Researcher: The starting design is a nanobody against a DUF5679 domain-containing protein from an unclassified Parcubacteria group.
Target sequence: MPEIEALCMTCKHDDEAQGKKNMTNVRIEESDGRYSARGDCPDCGSNMFKFMSEGDAKEFAEEAEIEIESGDDE
Starting nanobody: QVQLVESGGGLVQAGGSLRLSCAASGFTFSTATVAWYRQAPGKEREWVAAINPAGNYTRYADSVKGRFTISRDNAKNTVYLQMNSLKPEDTAVYYCNVYVFERGSAPREYWGQGTQVTVSA

A model of the two together, with the target as the first chain:
Amino acid sequence: MPEIEALCMTCKHDDEAQGKKNMTNVRIEESDGRYSARGDCPDCGSNMFKFMSEGDAKEFAEEAEIEIESGDDE
Amino acid sequence: QVQLVESGGGLVQAGGSLRLSCAASGFTFSTATVAWYRQAPGKEREWVAAINPAGNYTRYADSVKGRFTISRDNAKNTVYLQMNSLKPEDTAVYYCNVYVFERGSAPREYWGQGTQVTVSA
Repeated sequence: MPEIEALCMTCKHDDEAQGKKNMTNVRIEESDGRYSARGDCPDCGSNMFKFMSEGDAKEFAEEAEIEIESGDDE
Repeated sequence: QVQLVESGGGLVQAGGSLRLSCAASGFTFSTATVAWYRQAPGKEREWVAAINPAGNYTRYADSVKGRFTISRDNAKNTVYLQMNSLKPEDTAVYYCNVYVFERGSAPREYWGQGTQVTVSA
């Protein structure tokens, strides 16, 4: 499974990883030509976010077999 | 519009207690990570405590462990900092800090204006 590492803002003061975690429940989102990953911290469940290039986002979505969601439809 | 309002600060003698509140509005509070920071005169702002959105994961700076407790009431959109066994070294302006996650945009960071805590010997 492909992985996306991002910063968890709740865990960032932890001495070990300083909040860098591989997201769970990853969703890829596009809004106004900008791509991003959203997910949950595996340790505390807080929201996580990372900007992605279009190429990386499409590659991840294809490999993980997920659709890229629109951020504008909510 | 996002607002964070700290309250509960004041003057207290060493060994005393205070309870700080941070009332939030203008965003979905239940998804936000919340932290308390403090800044004493002439020093850098330092992290004190953090709490996850669900309220069941908390972390503390070593200098306050066992004396301070962070908690939240998502129904009231409020975060608390219970400060016990206060020391003069705890004298500072205390700030609440949130990271807000909304669909379609990058997370945004917000700070309150702060509340003064003064602990006299």
How does it sit?

Modeller: All structures and outcomes here are predicted, and none is measured. Numbering is sequential along each chain, not an antibody scheme. CDR1 and CDR2 cover the target's M9 to C11 and D43 to N47. CDR3 lies across the target's strand residues N47, M48, F49 and F51, with backbone hydrogen bonds to its E29 and R38. Framework residues Y37 and W47 meet the target's H13.

Researcher: Can Y57N be regarded as beneficial for engaging the target?

Modeller: No, it is predicted to be inconsequential, so the starting nanobody remains the working design. In CDR2, tyrosine rests against the target's T10, C11, D43 and C44. Asparagine keeps C44 and hydrogen-bonds to the D43 backbone, which may offset the lost ring.

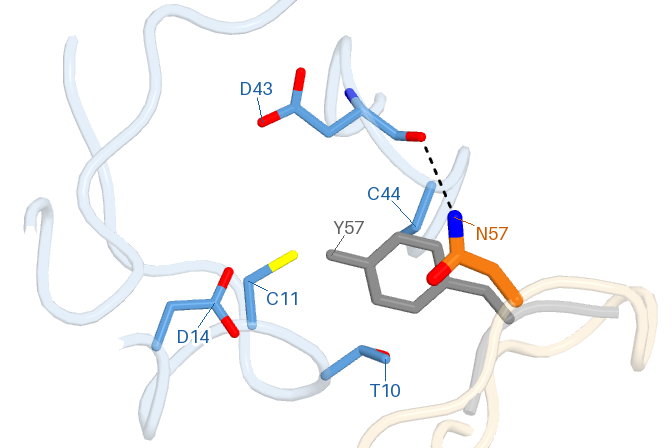
Y57N near the target's T10, D43 and C44, with the old side chain gray, the new one orange and target residues blue. Each close-up shows one of several predicted models, with close polar atoms joined by dashes; the text goes by what most predictions agree on, which may be fewer bonds.

Researcher: Tell me if T33S compromises binding.

Modeller: No, predicted binding is intact, and the working design stands. Serine keeps this CDR1 position's hydrogen bond to the target's T10 but loses threonine's packing against M9 and T10. That methyl group seems to add little.

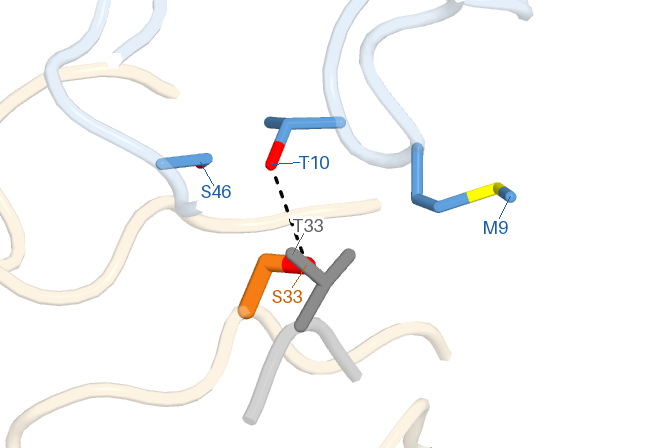
T33S beside the target's M9, T10 and S46.

Researcher: Does Y99E+E102I+G104A lose or gain affinity relative to the working design?

Modeller: It loses predicted affinity and is set aside. These CDR3 positions keep their contacts with the target's M9, R38 and E29 respectively, and A104 adds G71, so the contacts don't explain the loss. Putting a charge beside the nonpolar M9 could be costly, but no swap is isolated.

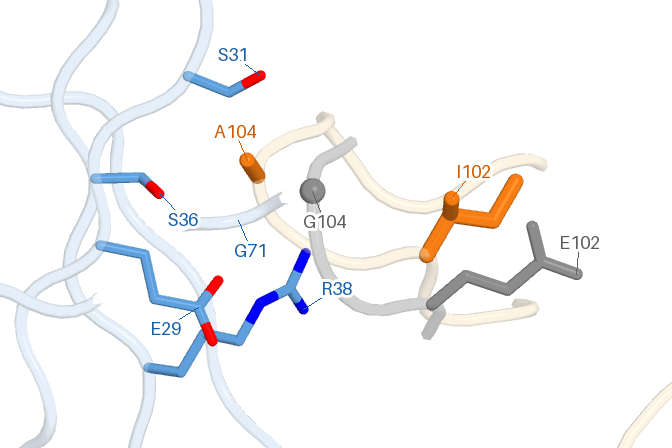
G104A and E102I near the target's E29, R38 and G71.

Researcher: How would T33I+P53N change the interaction?

Modeller: It would strengthen it in the prediction, and this candidate becomes the working design. Isoleucine gives up the hydrogen bond to the target's T10 but nestles against M9, T10 and S46. In CDR2, proline only leaned on the target's S46, whereas asparagine hydrogen-bonds to the N47 backbone. The binder's W47 also gains a hydrogen bond to the target's H13. More nonpolar bulk and a new polar anchor could both help.

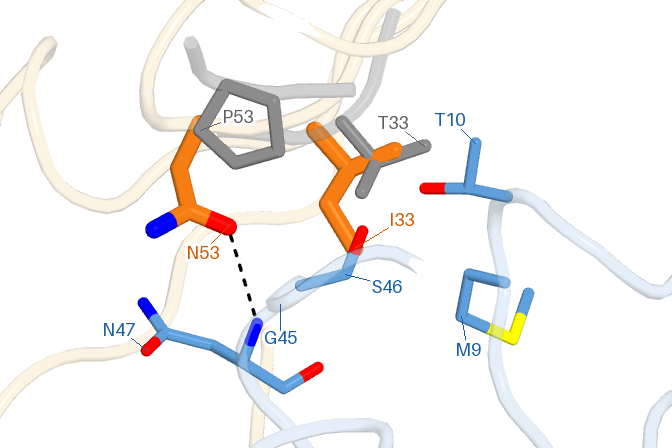
T33I and P53N with the target's M9, T10, S46 and N47.

Researcher: What's A35M+N53K likely to do to binding?

Modeller: Likely diminish it, so both are dropped. Methionine in CDR1 only grazes the target's M9 and H13, hardly improving on alanine. Lysine still hydrogen-bonds to the target's N47, but no longer to its backbone, and the binder's T31 and W47 lose their hydrogen bonds. The longer side chains may unsettle the fit.

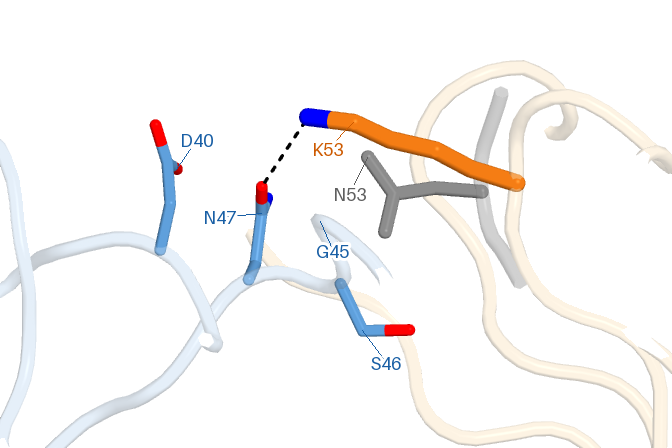
N53K near the target's G45, S46 and N47.

Researcher: Can Y99G be regarded as beneficial?

Modeller: No, it is predicted to be severely detrimental, and tyrosine stays. Glycine leaves the target's M9 almost untouched where the ring lay against it. Further along CDR3, R103 and G104 lose their contacts with the target's G71 and E29, suggesting that the ring also steadies the loop.

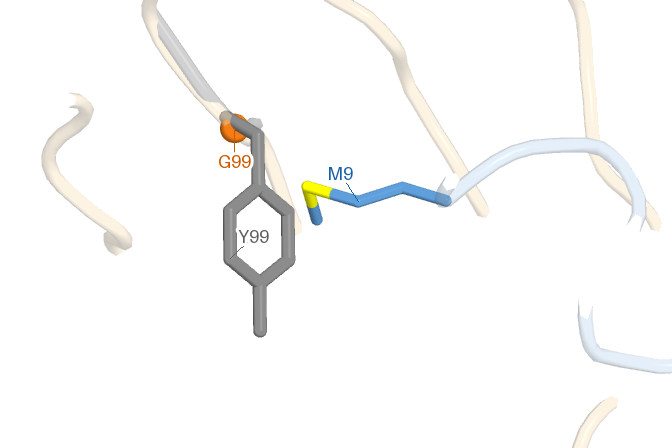
Y99G beside the target's M9.

Researcher: Tell me if N52K compromises binding.

Modeller: Yes, predicted binding is badly compromised, so we keep asparagine. Lysine retains this CDR2 position's hydrogen bond to the target's C44 backbone but loses the fit against S46. The binder's T31 and W47 lose hydrogen bonds, although Y37 gains one. The spot seems to suit a compact, neutral side chain.

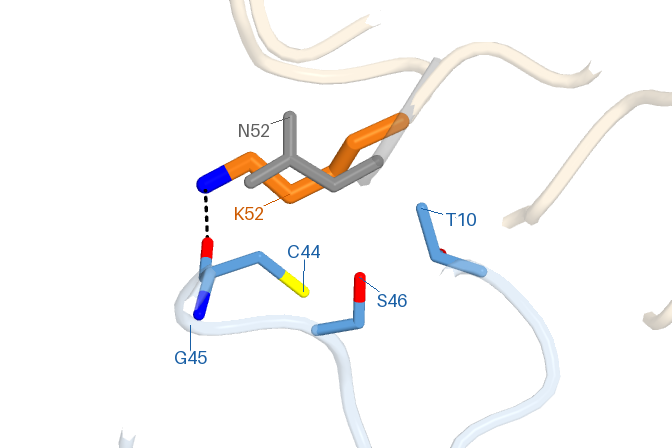
N52K near the target's C44, G45 and S46.

Researcher: Does R103I lose or gain affinity?

Modeller: It loses a great deal of predicted affinity and is discarded. This CDR3 arginine forms a salt bridge with the target's E29, hydrogen-bonds to the S70 backbone and touches G71. Isoleucine merely brushes the target's R38, and the binder's G104 loses its bond to E29. This acidic region probably needs arginine's reach and positive charge.

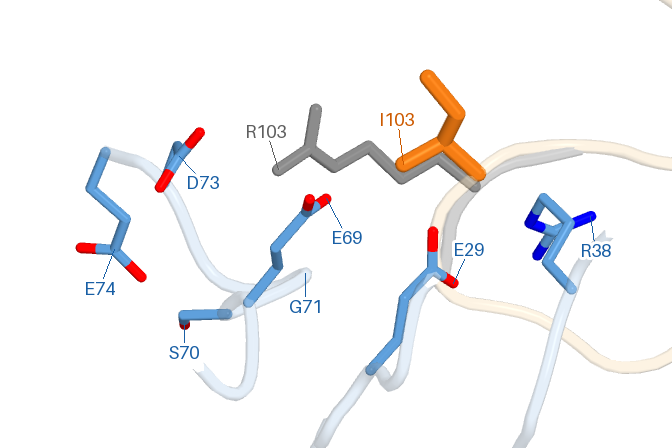
R103I with the target's E29, R38, S70 and G71.

Researcher: How would P107M change the interaction?

Modeller: It would strengthen the modelled interaction, and it joins the working design. At this CDR3 position, proline touches only the target's F49, while methionine spans F49 and M9. The binder's Y99 also gains a hydrogen bond to the target's K12. A longer, flexible nonpolar side chain plausibly covers this greasy patch better.

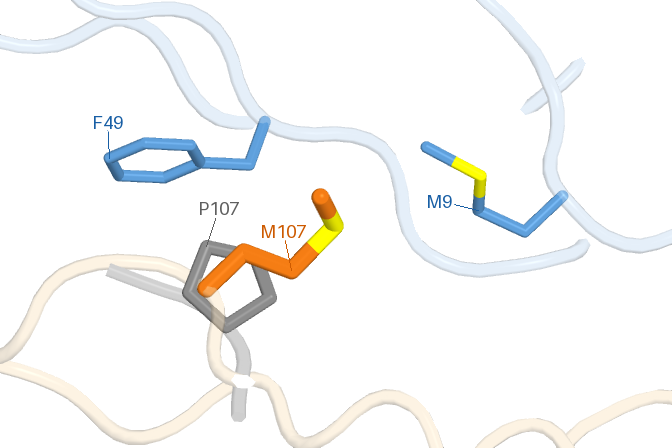
P107M beside the target's M9 and F49.

Researcher: What's N52D+F101Y likely to do to binding?

Modeller: Likely diminish it sharply, so neither is kept. Before, N52 bonds to the target's C44 backbone and F101 lies over its N47, M48 and F49. The candidate has no reliable placement, so its contacts are unknown. Aspartate cannot donate asparagine's side-chain hydrogen bond, and tyrosine adds a hydroxyl to a largely nonpolar site. Either might matter.

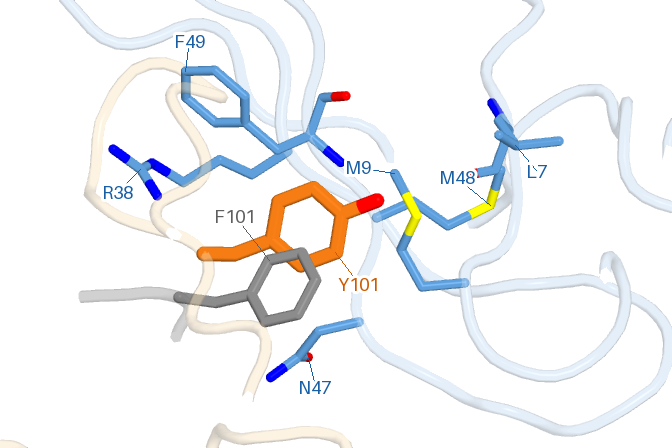
F101Y laid onto the earlier design's pose, near the target's N47, M48 and F49.

Researcher: Can T31N+I33A be regarded as beneficial?

Modeller: No, the pair is predicted to be strongly detrimental and is left out. In CDR1, N31 preserves the backbone hydrogen bond to the target's N47, but alanine scarcely reaches T10 and S46 and loses M9. The binder's N53 and G104 lose hydrogen bonds too. I suspect the missing isoleucine bulk, though T31N may contribute.

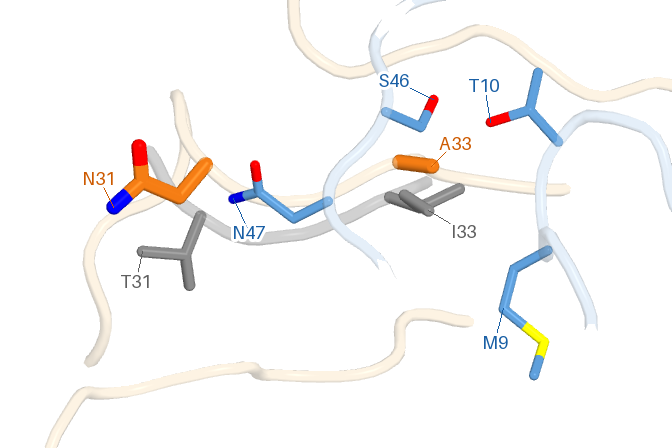
I33A and T31N with the target's M9, T10, S46 and N47.

Researcher: Tell me if I51A+Y57N+R108E compromises binding.

Modeller: It doesn't; it strengthens predicted binding, and all three enter the working design. Position 51 in CDR2 goes from no steady contact to grazing the target's T10, while 108 in CDR3 has none before or after. N57 keeps the target's C44 and releases T10, as the binder's I33 also does. The binder's R59 now lies against T10, and N53 gains the target's S46. CDR2 may settle differently, but Y57N alone made little difference earlier, and no one swap can take the credit.

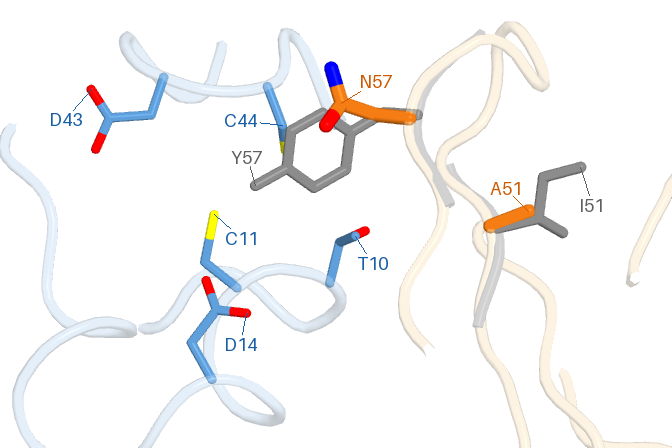
Y57N and I51A near the target's T10, D14 and C44.

Researcher: Does I33E+N53S lose or gain affinity?

Modeller: It loses heavily in predicted affinity, so the working design holds. Glutamate hydrogen-bonds to the target's T10, S46 and N47 but abandons M9. Serine loses asparagine's bond to the N47 backbone and makes only faint contact. The new bonds may not repay the cost of shielding a charge from water and losing that anchor.

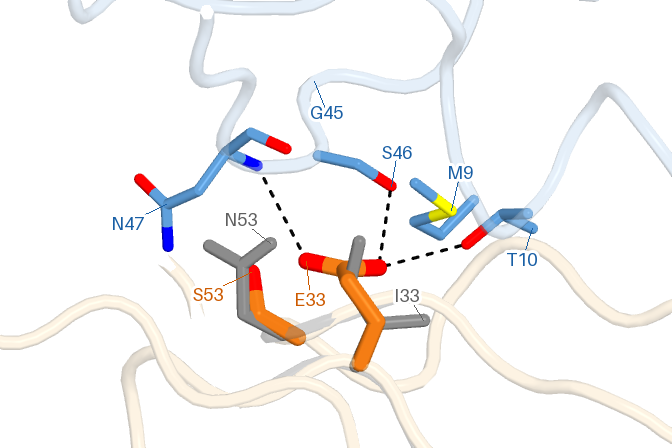
I33E and N53S with the target's M9, T10, S46 and N47.

Researcher: How would I33T+N53S+R59D change the interaction?

Modeller: It would greatly weaken the predicted interaction, and none is adopted. The candidate finds no dependable pose. It removes the isoleucine against the target's M9, the asparagine bonded to N47, and a CDR2 arginine that forms a salt bridge with the target's D14. Aspartate could repel D14, but the causes can't be separated.

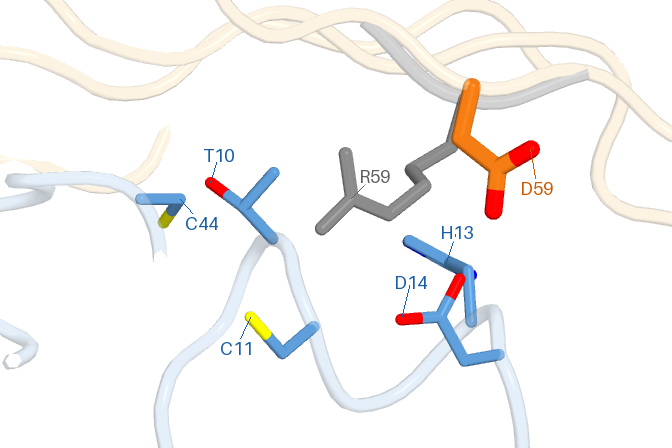
R59D laid onto the earlier design's pose, near the target's T10, H13 and D14.

Researcher: What's N57Y+Y99Q+F101Y likely to do to binding?

Modeller: Likely diminish it greatly, so the working design is unchanged. Y57 regains the target's T10, while the binder's R59 loses it. Q99 still touches the target's M9 but drops the hydrogen bond to K12. Y101 meets the same residues as phenylalanine. Losing the ring at 99 fits the earlier results, though the other swaps may share the blame.

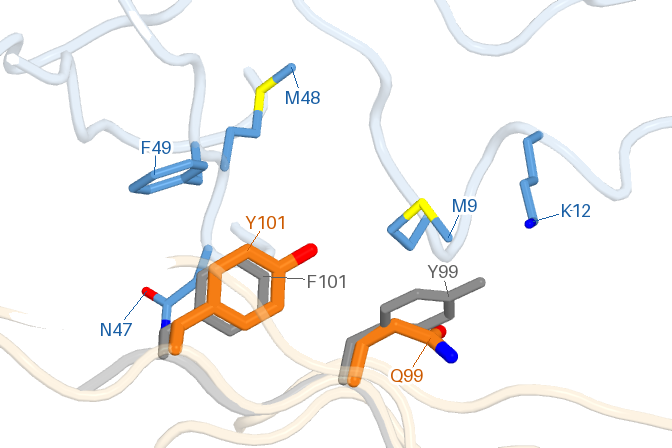
F101Y and Y99Q with the target's M9, K12, M48 and F49.

Researcher: Can R59D+F101V be regarded as beneficial?

Modeller: No, it is predicted to be highly detrimental and isn't carried forward. Its placement is too uncertain to read contacts from. Aspartate replaces the salt-bridge partner of the target's D14 with a like charge, and valine offers much less surface than phenylalanine to the target's N47, M48 and F49. Either could account for the loss.

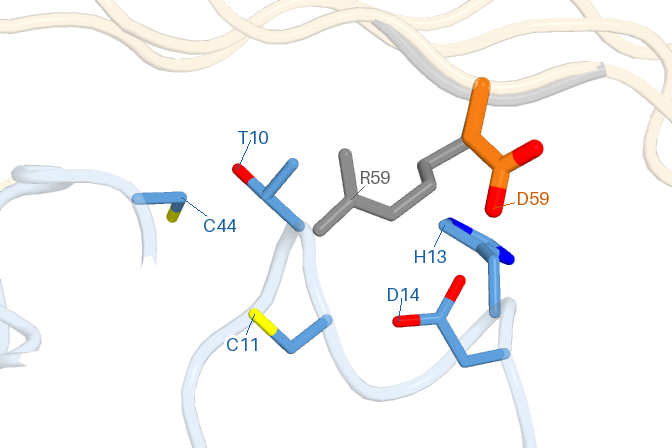
R59D laid onto the earlier design's pose, beside the target's T10 and D14.

Researcher: Which design comes out best overall?

Modeller: The one carrying T33I+I51A+P53N+Y57N+P107M+R108E. It is predicted to bind far better than the start, with a confidently modelled interface.
Final sequence: QVQLVESGGGLVQAGGSLRLSCAASGFTFSTAIVAWYRQAPGKEREWVAAANNAGNNTRYADSVKGRFTISRDNAKNTVYLQMNSLKPEDTAVYYCNVYVFERGSAMEEYWGQGTQVTVSA

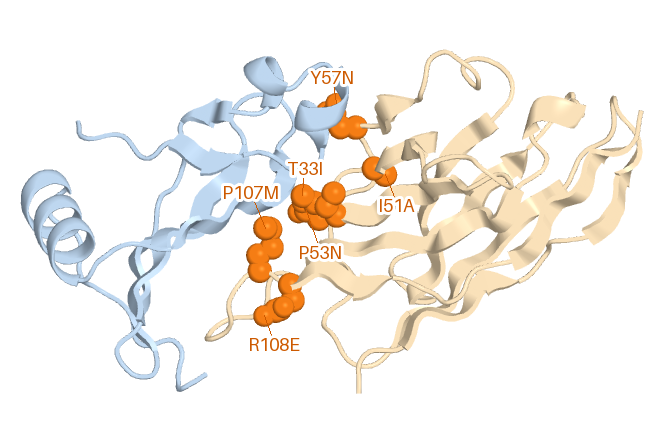
The whole final complex, with the target pale blue, the binder pale orange and side chains that differ from the start as orange spheres.

Researcher: So what does this target want from a binder?

Modeller: The predictions favor nonpolar cover for the target's M9 and F49, supplied by the binder's I33, Y99, F101, A106 and M107. Along the target's C44 to N47, they favor compact, neutral hydrogen-bonding side chains, namely asparagines at binder positions 52 and 53. They also favor arginine at 103 by the target's acidic E29 and C-terminal tail, and probably at 59 opposite its D14. Backbone bonds from the binder's T31, E102, G104 and S105, plus W47 against the target's H13, complete the interface, while binder position 57 accepts tyrosine or asparagine.

The clearest predicted penalties come from removing the binder's ring at 99, putting lysine at 52 or replacing R103 with isoleucine. Alanine or glutamate at 33, lysine or serine at 53, aspartate at 52 or 59, and tyrosine or valine at 101 also look worth avoiding, though each appears only alongside other swaps.